Researcher: The target is a DUF2267 domain-containing protein from Pseudomonadota.

Target sequence: MSLTGLEVFDETLHKTNTWLKEIGEMLGSDRREAYQALRAVLHCLRDRLTIDEAAHLGEQLPMLIRGIYYEAWRPAGKPEKIRSREEFLALIDTRLPNTALVNREDAVRAVFQTLENHVSAGEIGHVVQSLPKEIRALWPVTWASSGPAAK

Starting minibinder sequence: SRRRRRRRRIRRRLKKLIKKAARLLKKAAKLLKEIKKAAEKLAKAKKKKDKKSRRRRSSANEKKIKELKKRLNTILIMLRVAARKMKKLLQ

Co-folded model of the target and the binder:
Amino acid sequence: MSLTGLEVFDETLHKTNTWLKEIGEMLGSDRREAYQALRAVLHCLRDRLTIDEAAHLGEQLPMLIRGIYYEAWRPAGKPEKIRSREEFLALIDTRLPNTALVNREDAVRAVFQTLENHVSAGEIGHVVQSLPKEIRALWPVTWASSGPAAK
Amino acid sequence: SRRRRRRRRIRRRLKKLIKKAARLLKKAAKLLKEIKKAAEKLAKAKKKKDKKSRRRRSSANEKKIKELKKRLNTILIMLRVAARKMKKLLQ
Repeated sequence: MSLTGLEVFDETLHKTNTWLKEIGEMLGSDRREAYQALRAVLHCLRDRLTIDEAAHLGEQLPMLIRGIYYEAWRPAGKPEKIRSREEFLALIDTRLPNTALVNREDAVRAVFQTLENHVSAGEIGHVVQSLPKEIRALWPVTWASSGPAAK
Repeated sequence: SRRRRRRRRIRRRLKKLIKKAARLLKKAAKLLKEIKKAAEKLAKAKKKKDKKSRRRRSSANEKKIKELKKRLNTILIMLRVAARKMKKLLQ
């Protein structure tokens, strides 16, 4: 029996809960904190990508997560000119609430692993290739050092 | 006293984190063995005379290795988080 009466809504809720559960398990955090991490990391990743790259990644996100990802997006002025690992992590800090217990780097790694679990390998490869080397290193080990893209 | 109760709470938390890290390390070691075994199977599959069998077995082995690496990466993240929590408790 459908919980919302519409299967597409039930499906996106189920998929979103799956992502939040994965993130929460990696971080040892509750659903609210997992959501905060997901939102912050997706926004910072989106803003580091060109419009085309961000749109392509968005196509592979579950419907509700895509809505979170697109929230407050200002494509003009992107990609943001952030190249270092510390600059990217500082941006994550600005998107986490002051009460957040989640470490910013752990949040990034957990969300990137979750993206790798659910987004096609081809799309992950394109996203990773578009990132500066220091930010690319925050992705799972298999992407940071493997393939022709790991130049 | 408050200080004494706090130290006992910290010791209990540290013990739990150490136990968790030990379990995670065992899982990581098991996954590394499984990845090694799958890599050996992949190497053998590429040497098969039958072209169709070679392709089928190589594709299946490659998918298995990818899934095992995803599980290993998840465990490595959990170990990083546990290590950070232990470091914070010791400060």

Modeller: All structures and binding effects here are computed estimates, and none has been tested by experiment.

Researcher: In the binder's second helix, N73 grazes the target's Q113, P140 and V141. R80 forms a salt bridge with target E105 and lies against the like-charged R109. True or false: N73G/R80T is predicted to outperform the starting design.

Modeller: False, it is predicted to underperform badly, with no reliable pose. Threonine is short and uncharged, so losing the salt bridge is a plausible cause, though the glycine could also contribute.

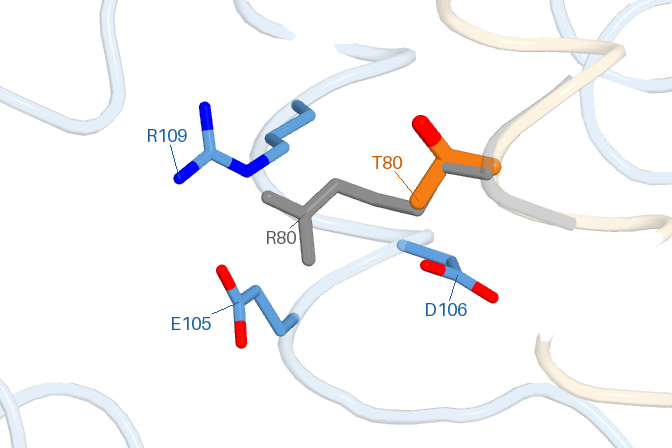
R80T, laid onto the starting pose near E105, D106 and R109, with the old side chain gray, the new one orange and target residues blue. These views use one predicted model apiece and draw its polar contacts as dashes; the text goes by what most predictions agree on, which may be fewer bonds.

Researcher: Binder K70 rests against target E116. Does K70R/R80Y, which also replaces E105's partner, favour or disfavour predicted binding?

Modeller: It strongly disfavours it, and the binder's placement becomes uncertain. Arginine keeps the charge at 70, whereas tyrosine cannot form a salt bridge with E105, so I suspect position 80 more.

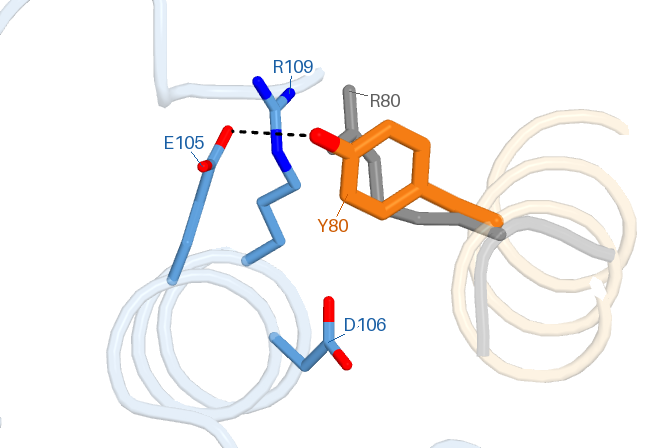
R80Y beside target E105, D106 and R109.

Researcher: Binder R84 hydrogen-bonds to target N103 and forms a salt bridge with D106. Does K70T/N73V/R84K, which also changes the residues by target E116 and Q113, show enhanced predicted affinity?

Modeller: No, it is greatly diminished, and no dependable complex emerges. Lysine stays positive but lacks arginine's flat guanidinium group, which may be needed to engage N103 and D106 together. The other mutations cloud that reading.

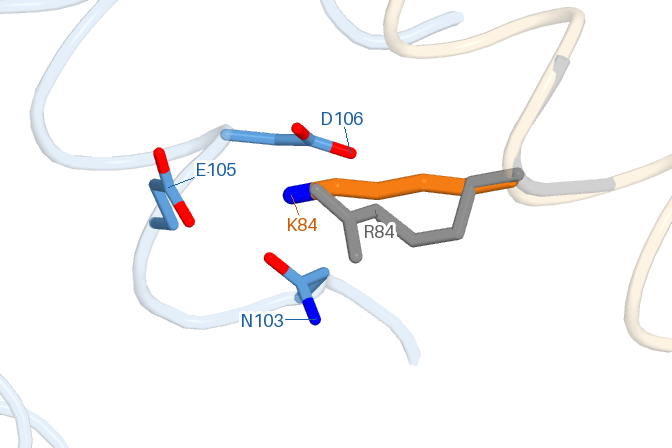
R84K, laid onto the starting pose near target N103, E105 and D106.

Researcher: Binder I77 packs against target M26, R109 and Q113, V81 sits against L27 and D106, and K85 brushes L27 and G28. With I77S/V81T/K85Y, would the binder be expected to hold on more firmly?

Modeller: No, far less firmly, and its position is unresolved. Serine and threonine bring hydroxyls to the nonpolar patch around M26 and L27, which probably weakens packing. The tyrosine's part is unknown.

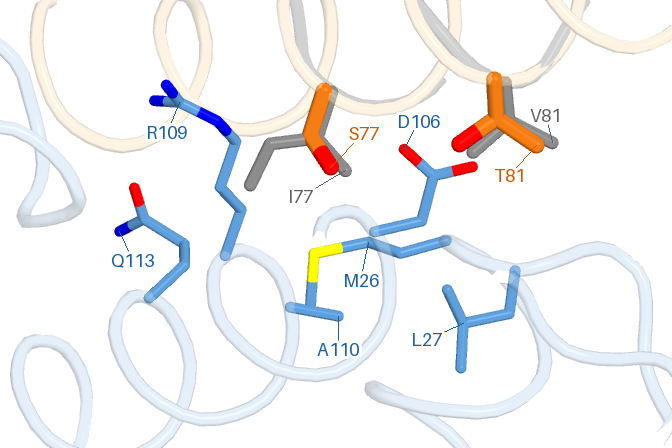
I77S and V81T, laid onto the starting pose near target M26, L27, D106 and A110.

Researcher: K70A/R80F/R84S changes the binder residues that meet target E116, E105 and D106. Should it be considered a predicted gain-of-binding variant?

Modeller: No, it loses heavily in the prediction, without a trustworthy pose. Each mutation removes a positive charge facing an acidic residue, so the loss of charge pairing is the likely problem.

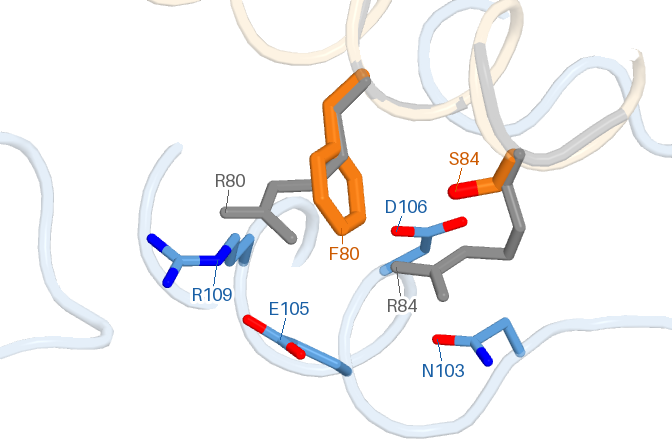
R80F and R84S, laid onto the starting pose near target N103, E105, D106 and R109.

Researcher: True or false: N73Q/R80L/V81Q, at the binder's contacts with target Q113, E105 and L27 respectively, is predicted to outperform the running best.

Modeller: False, it is predicted to fall far short, with no convincing arrangement. The chemistry looks reversed: oily leucine would face a carboxylate, and polar glutamine at 81 would face a leucine. Either mismatch could matter, as could the longer side chain at 73.

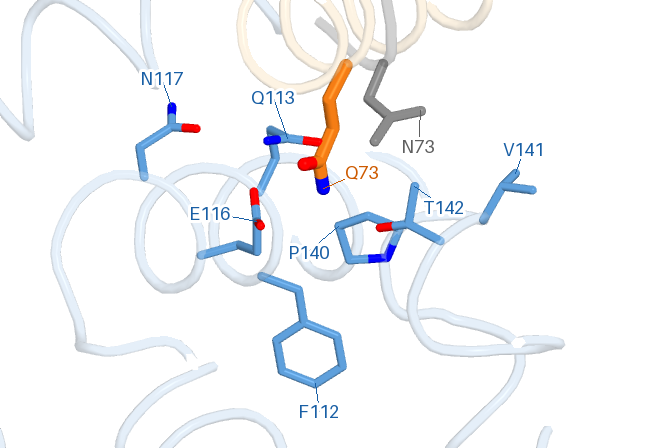
N73Q, laid onto the starting pose near target Q113, N117, P140 and V141.

Researcher: Does R80Q/R84P, replacing the arginines paired with target E105 and D106, favour or disfavour modelled binding?

Modeller: It sharply disfavours it, leaving the pose in doubt. Neither replacement can form a salt bridge, and proline, lacking a backbone NH, may also distort the helix.

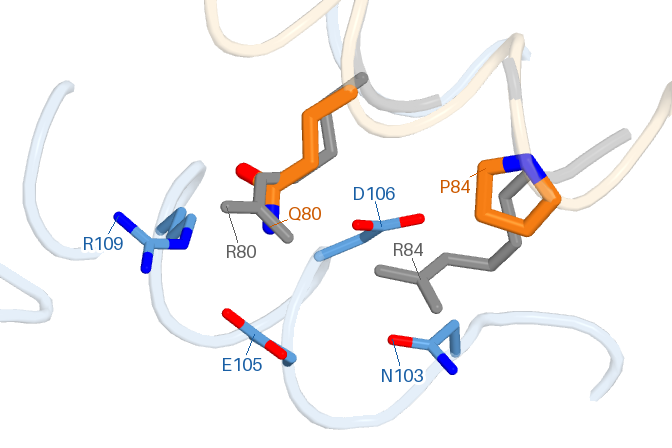
R80Q and R84P, laid onto the starting pose near target N103, E105, D106 and R109.

Researcher: Binder K66 only just reaches target A121, R84 engages N103 and D106, and K85 skims L27 and G28. Does K66R/R84K/K85H show enhanced predicted affinity?

Modeller: No, it is much diminished, with no credible placement. Positions 66 and 85 have little contact to lose, which points again to lysine being a poor substitute at 84, although that mutation is not isolated.

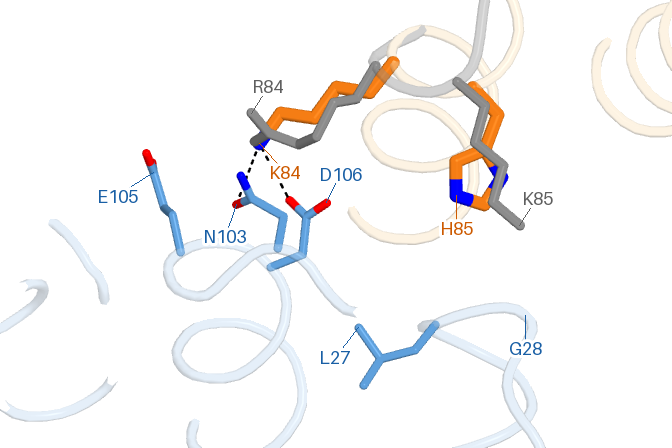
R84K and K85H near target L27, G28, N103 and D106.

Researcher: K70R/I77A/R84Q alters the binder's contacts with target E116, M26 and D106. Would it be expected to grip more firmly?

Modeller: No, much less firmly, and the binding geometry is uncertain. Alanine probably leaves a gap where isoleucine lies among M26, R109 and Q113, while glutamine gives up the charge that pairs with D106.

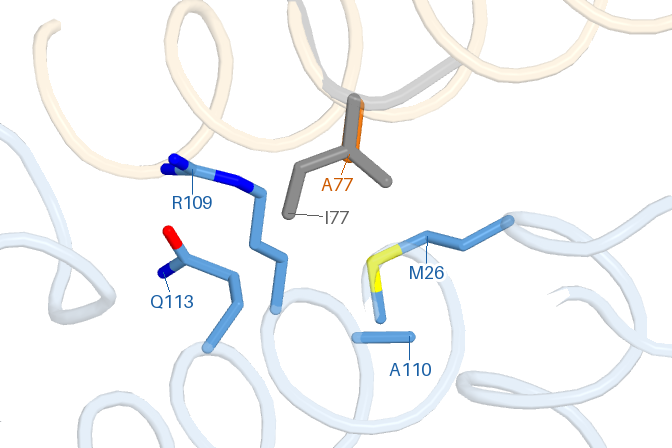
I77A, laid onto the starting pose near target M26, R109, A110 and Q113.

Researcher: Binder M78 lies on target E25 and M26, and I77 also touches M26. Should I77V/M78Q count as a predicted gain of binding?

Modeller: No, it is a large predicted loss, with no settled pose. Valine is only one carbon smaller than isoleucine, and glutamine is about methionine's length but polar. Together they may leave too little nonpolar surface against M26.

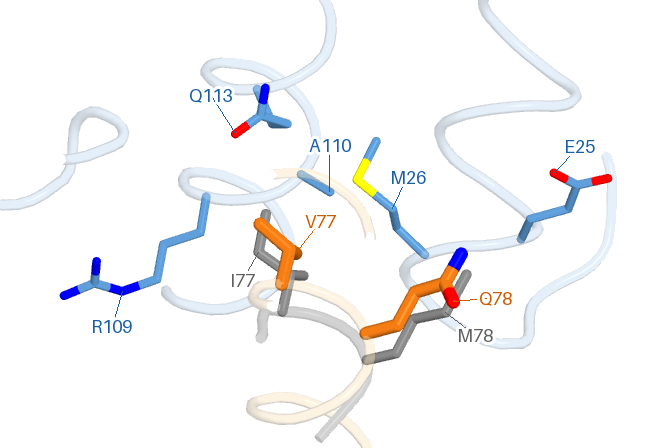
I77V and M78Q near target E25, M26, R109 and Q113.

Researcher: True or false: R80F/R84K, at the salt bridges to target E105 and D106, is predicted to beat the running best.

Modeller: False, it is predicted to do far worse and cannot be placed reliably. A ring at 80 could in principle stack against target R109, but a ring and a lysine apparently cannot replace the arginine pair.

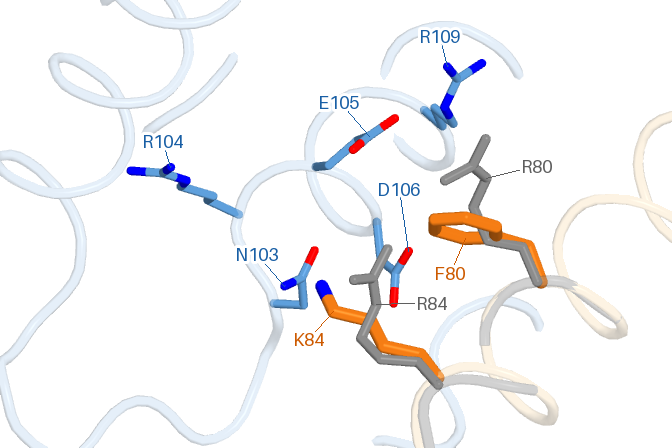
R80F and R84K, laid onto the starting pose near target N103, E105, D106 and R109.

Researcher: Does I77Y/M78F, putting aromatic rings at the binder positions that flank target M26, favour or disfavour predicted binding?

Modeller: It disfavours it heavily, and the pose is unreliable. The rigid rings may be too bulky. Since smaller or more polar replacements also fare poorly, this patch seems to need a close fit in shape.

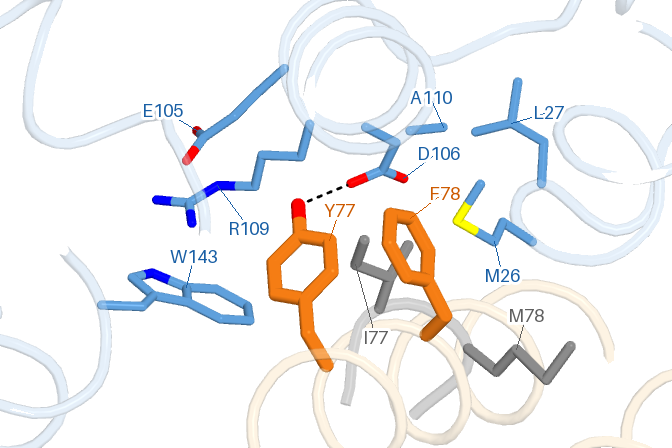
I77Y and M78F near target M26, L27, R109 and A110.

Researcher: Binder K70 leans on target E116, and N73 lightly touches Q113, P140 and V141. Does K70N/N73G show enhanced predicted affinity?

Modeller: Yes, greatly enhanced, and it becomes the running best. N70 packs against target N117, while G73 just grazes Q113. Elsewhere, binder K66 gains a hydrogen bond to the backbone of E116, and I77 reaches A110. Smaller residues may let the helix settle closer, though neither mutation can be credited alone. Glycine's success in this pair also makes R80T the likelier culprit in the first design.

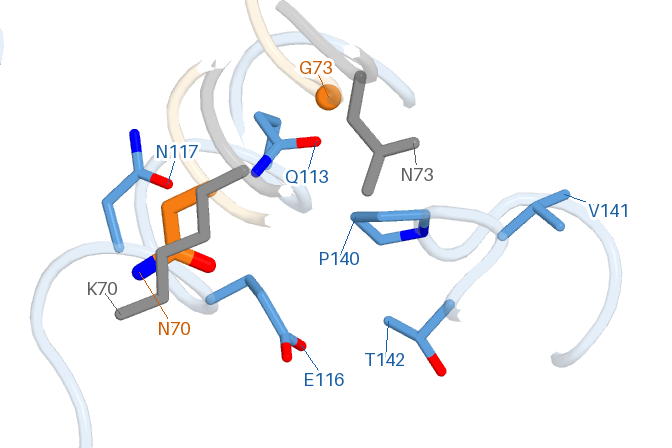
K70N and N73G near target Q113, E116, N117 and P140.

Researcher: With those carried forward, binder N70 touches target N117 and G73 is near Q113. Would N70H/G73E be expected to hold the target more firmly?

Modeller: No, far less firmly, and the well-defined pose is lost. Both replacements are larger and may crowd the close approach. The glutamate might also be repelled by target E116.

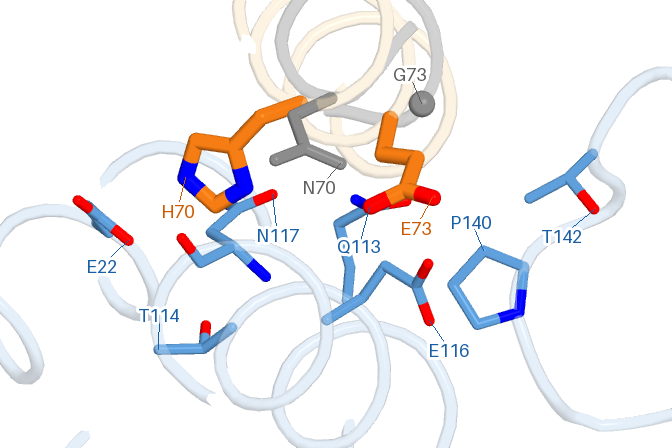
N70H and G73E, laid onto the running best's pose near target Q113, E116, N117 and P140.

Researcher: Back on the K70N/N73G design, binder I65 has no steady target contact. K66 hydrogen-bonds to the backbone of target E116 and forms a salt bridge with its side chain, and T74 packs against M26. Should I65L/K66R/T74V be considered a predicted gain-of-binding variant?

Modeller: Yes, it gains predicted binding and becomes the running best. R66 keeps those E116 interactions, adds a hydrogen bond to the backbone of target V119 and packs against A121. V74 touches both M26 and Q113, and binder R80 now also rests on D106. L65 still has no steady contact. Arginine's extra hydrogen-bond donors and valine's methyl in place of a hydroxyl could both help, but their effects are not separated.

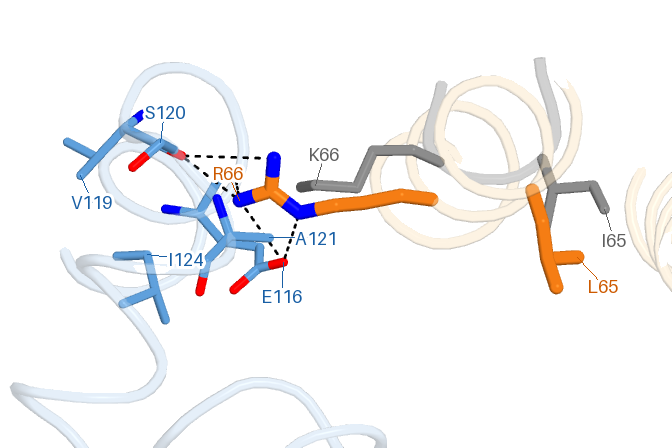
K66R and I65L near target E116, V119, S120 and A121.

Researcher: Which design is best overall?

Modeller: That last one, carrying I65L/K66R/K70N/N73G/T74V. Its interface is confidently modelled, and its predicted binding is far better than the starting design's.

Final sequence: SRRRRRRRRIRRRLKKLIKKAARLLKKAAKLLKEIKKAAEKLAKAKKKKDKKSRRRRSSANEKKLRELKNRLGVILIMLRVAARKMKKLLQ

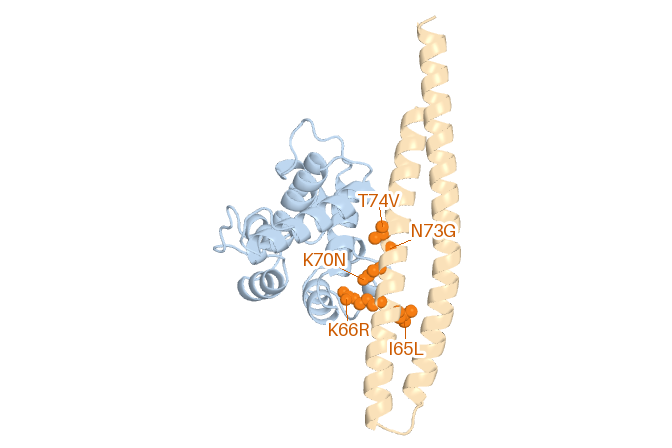
The final complex, with the target pale blue, the binder pale orange and side chains that differ from the start shown as orange spheres.

Researcher: What does this target want from a binder?

Modeller: The predictions favour a helix with a nonpolar middle and arginines at both ends of its contact face. In the middle, binder V74, I77, M78 and V81 cover target M26, L27, A110 and their neighbours. Designs with polar or aromatic replacements among 77, 78 and 81, or a smaller residue at 77, all fare poorly.

At one end, the predictions favour keeping binder R80 for target E105, and R84 for N103 and D106. Every design that replaces either does much worse, even with lysine at 84. At the other end, binder R66 suits target E116 and the backbone at V119, while K69 rests on T142.

Next to these, they favour asparagine at binder position 70 together with glycine at 73. In the final model, N70 packs against target E116 and N117 and makes a backbone hydrogen bond to Q113, so added bulk at this pair looks best avoided. Since every design combines mutations, each preference for an individual residue remains an inference.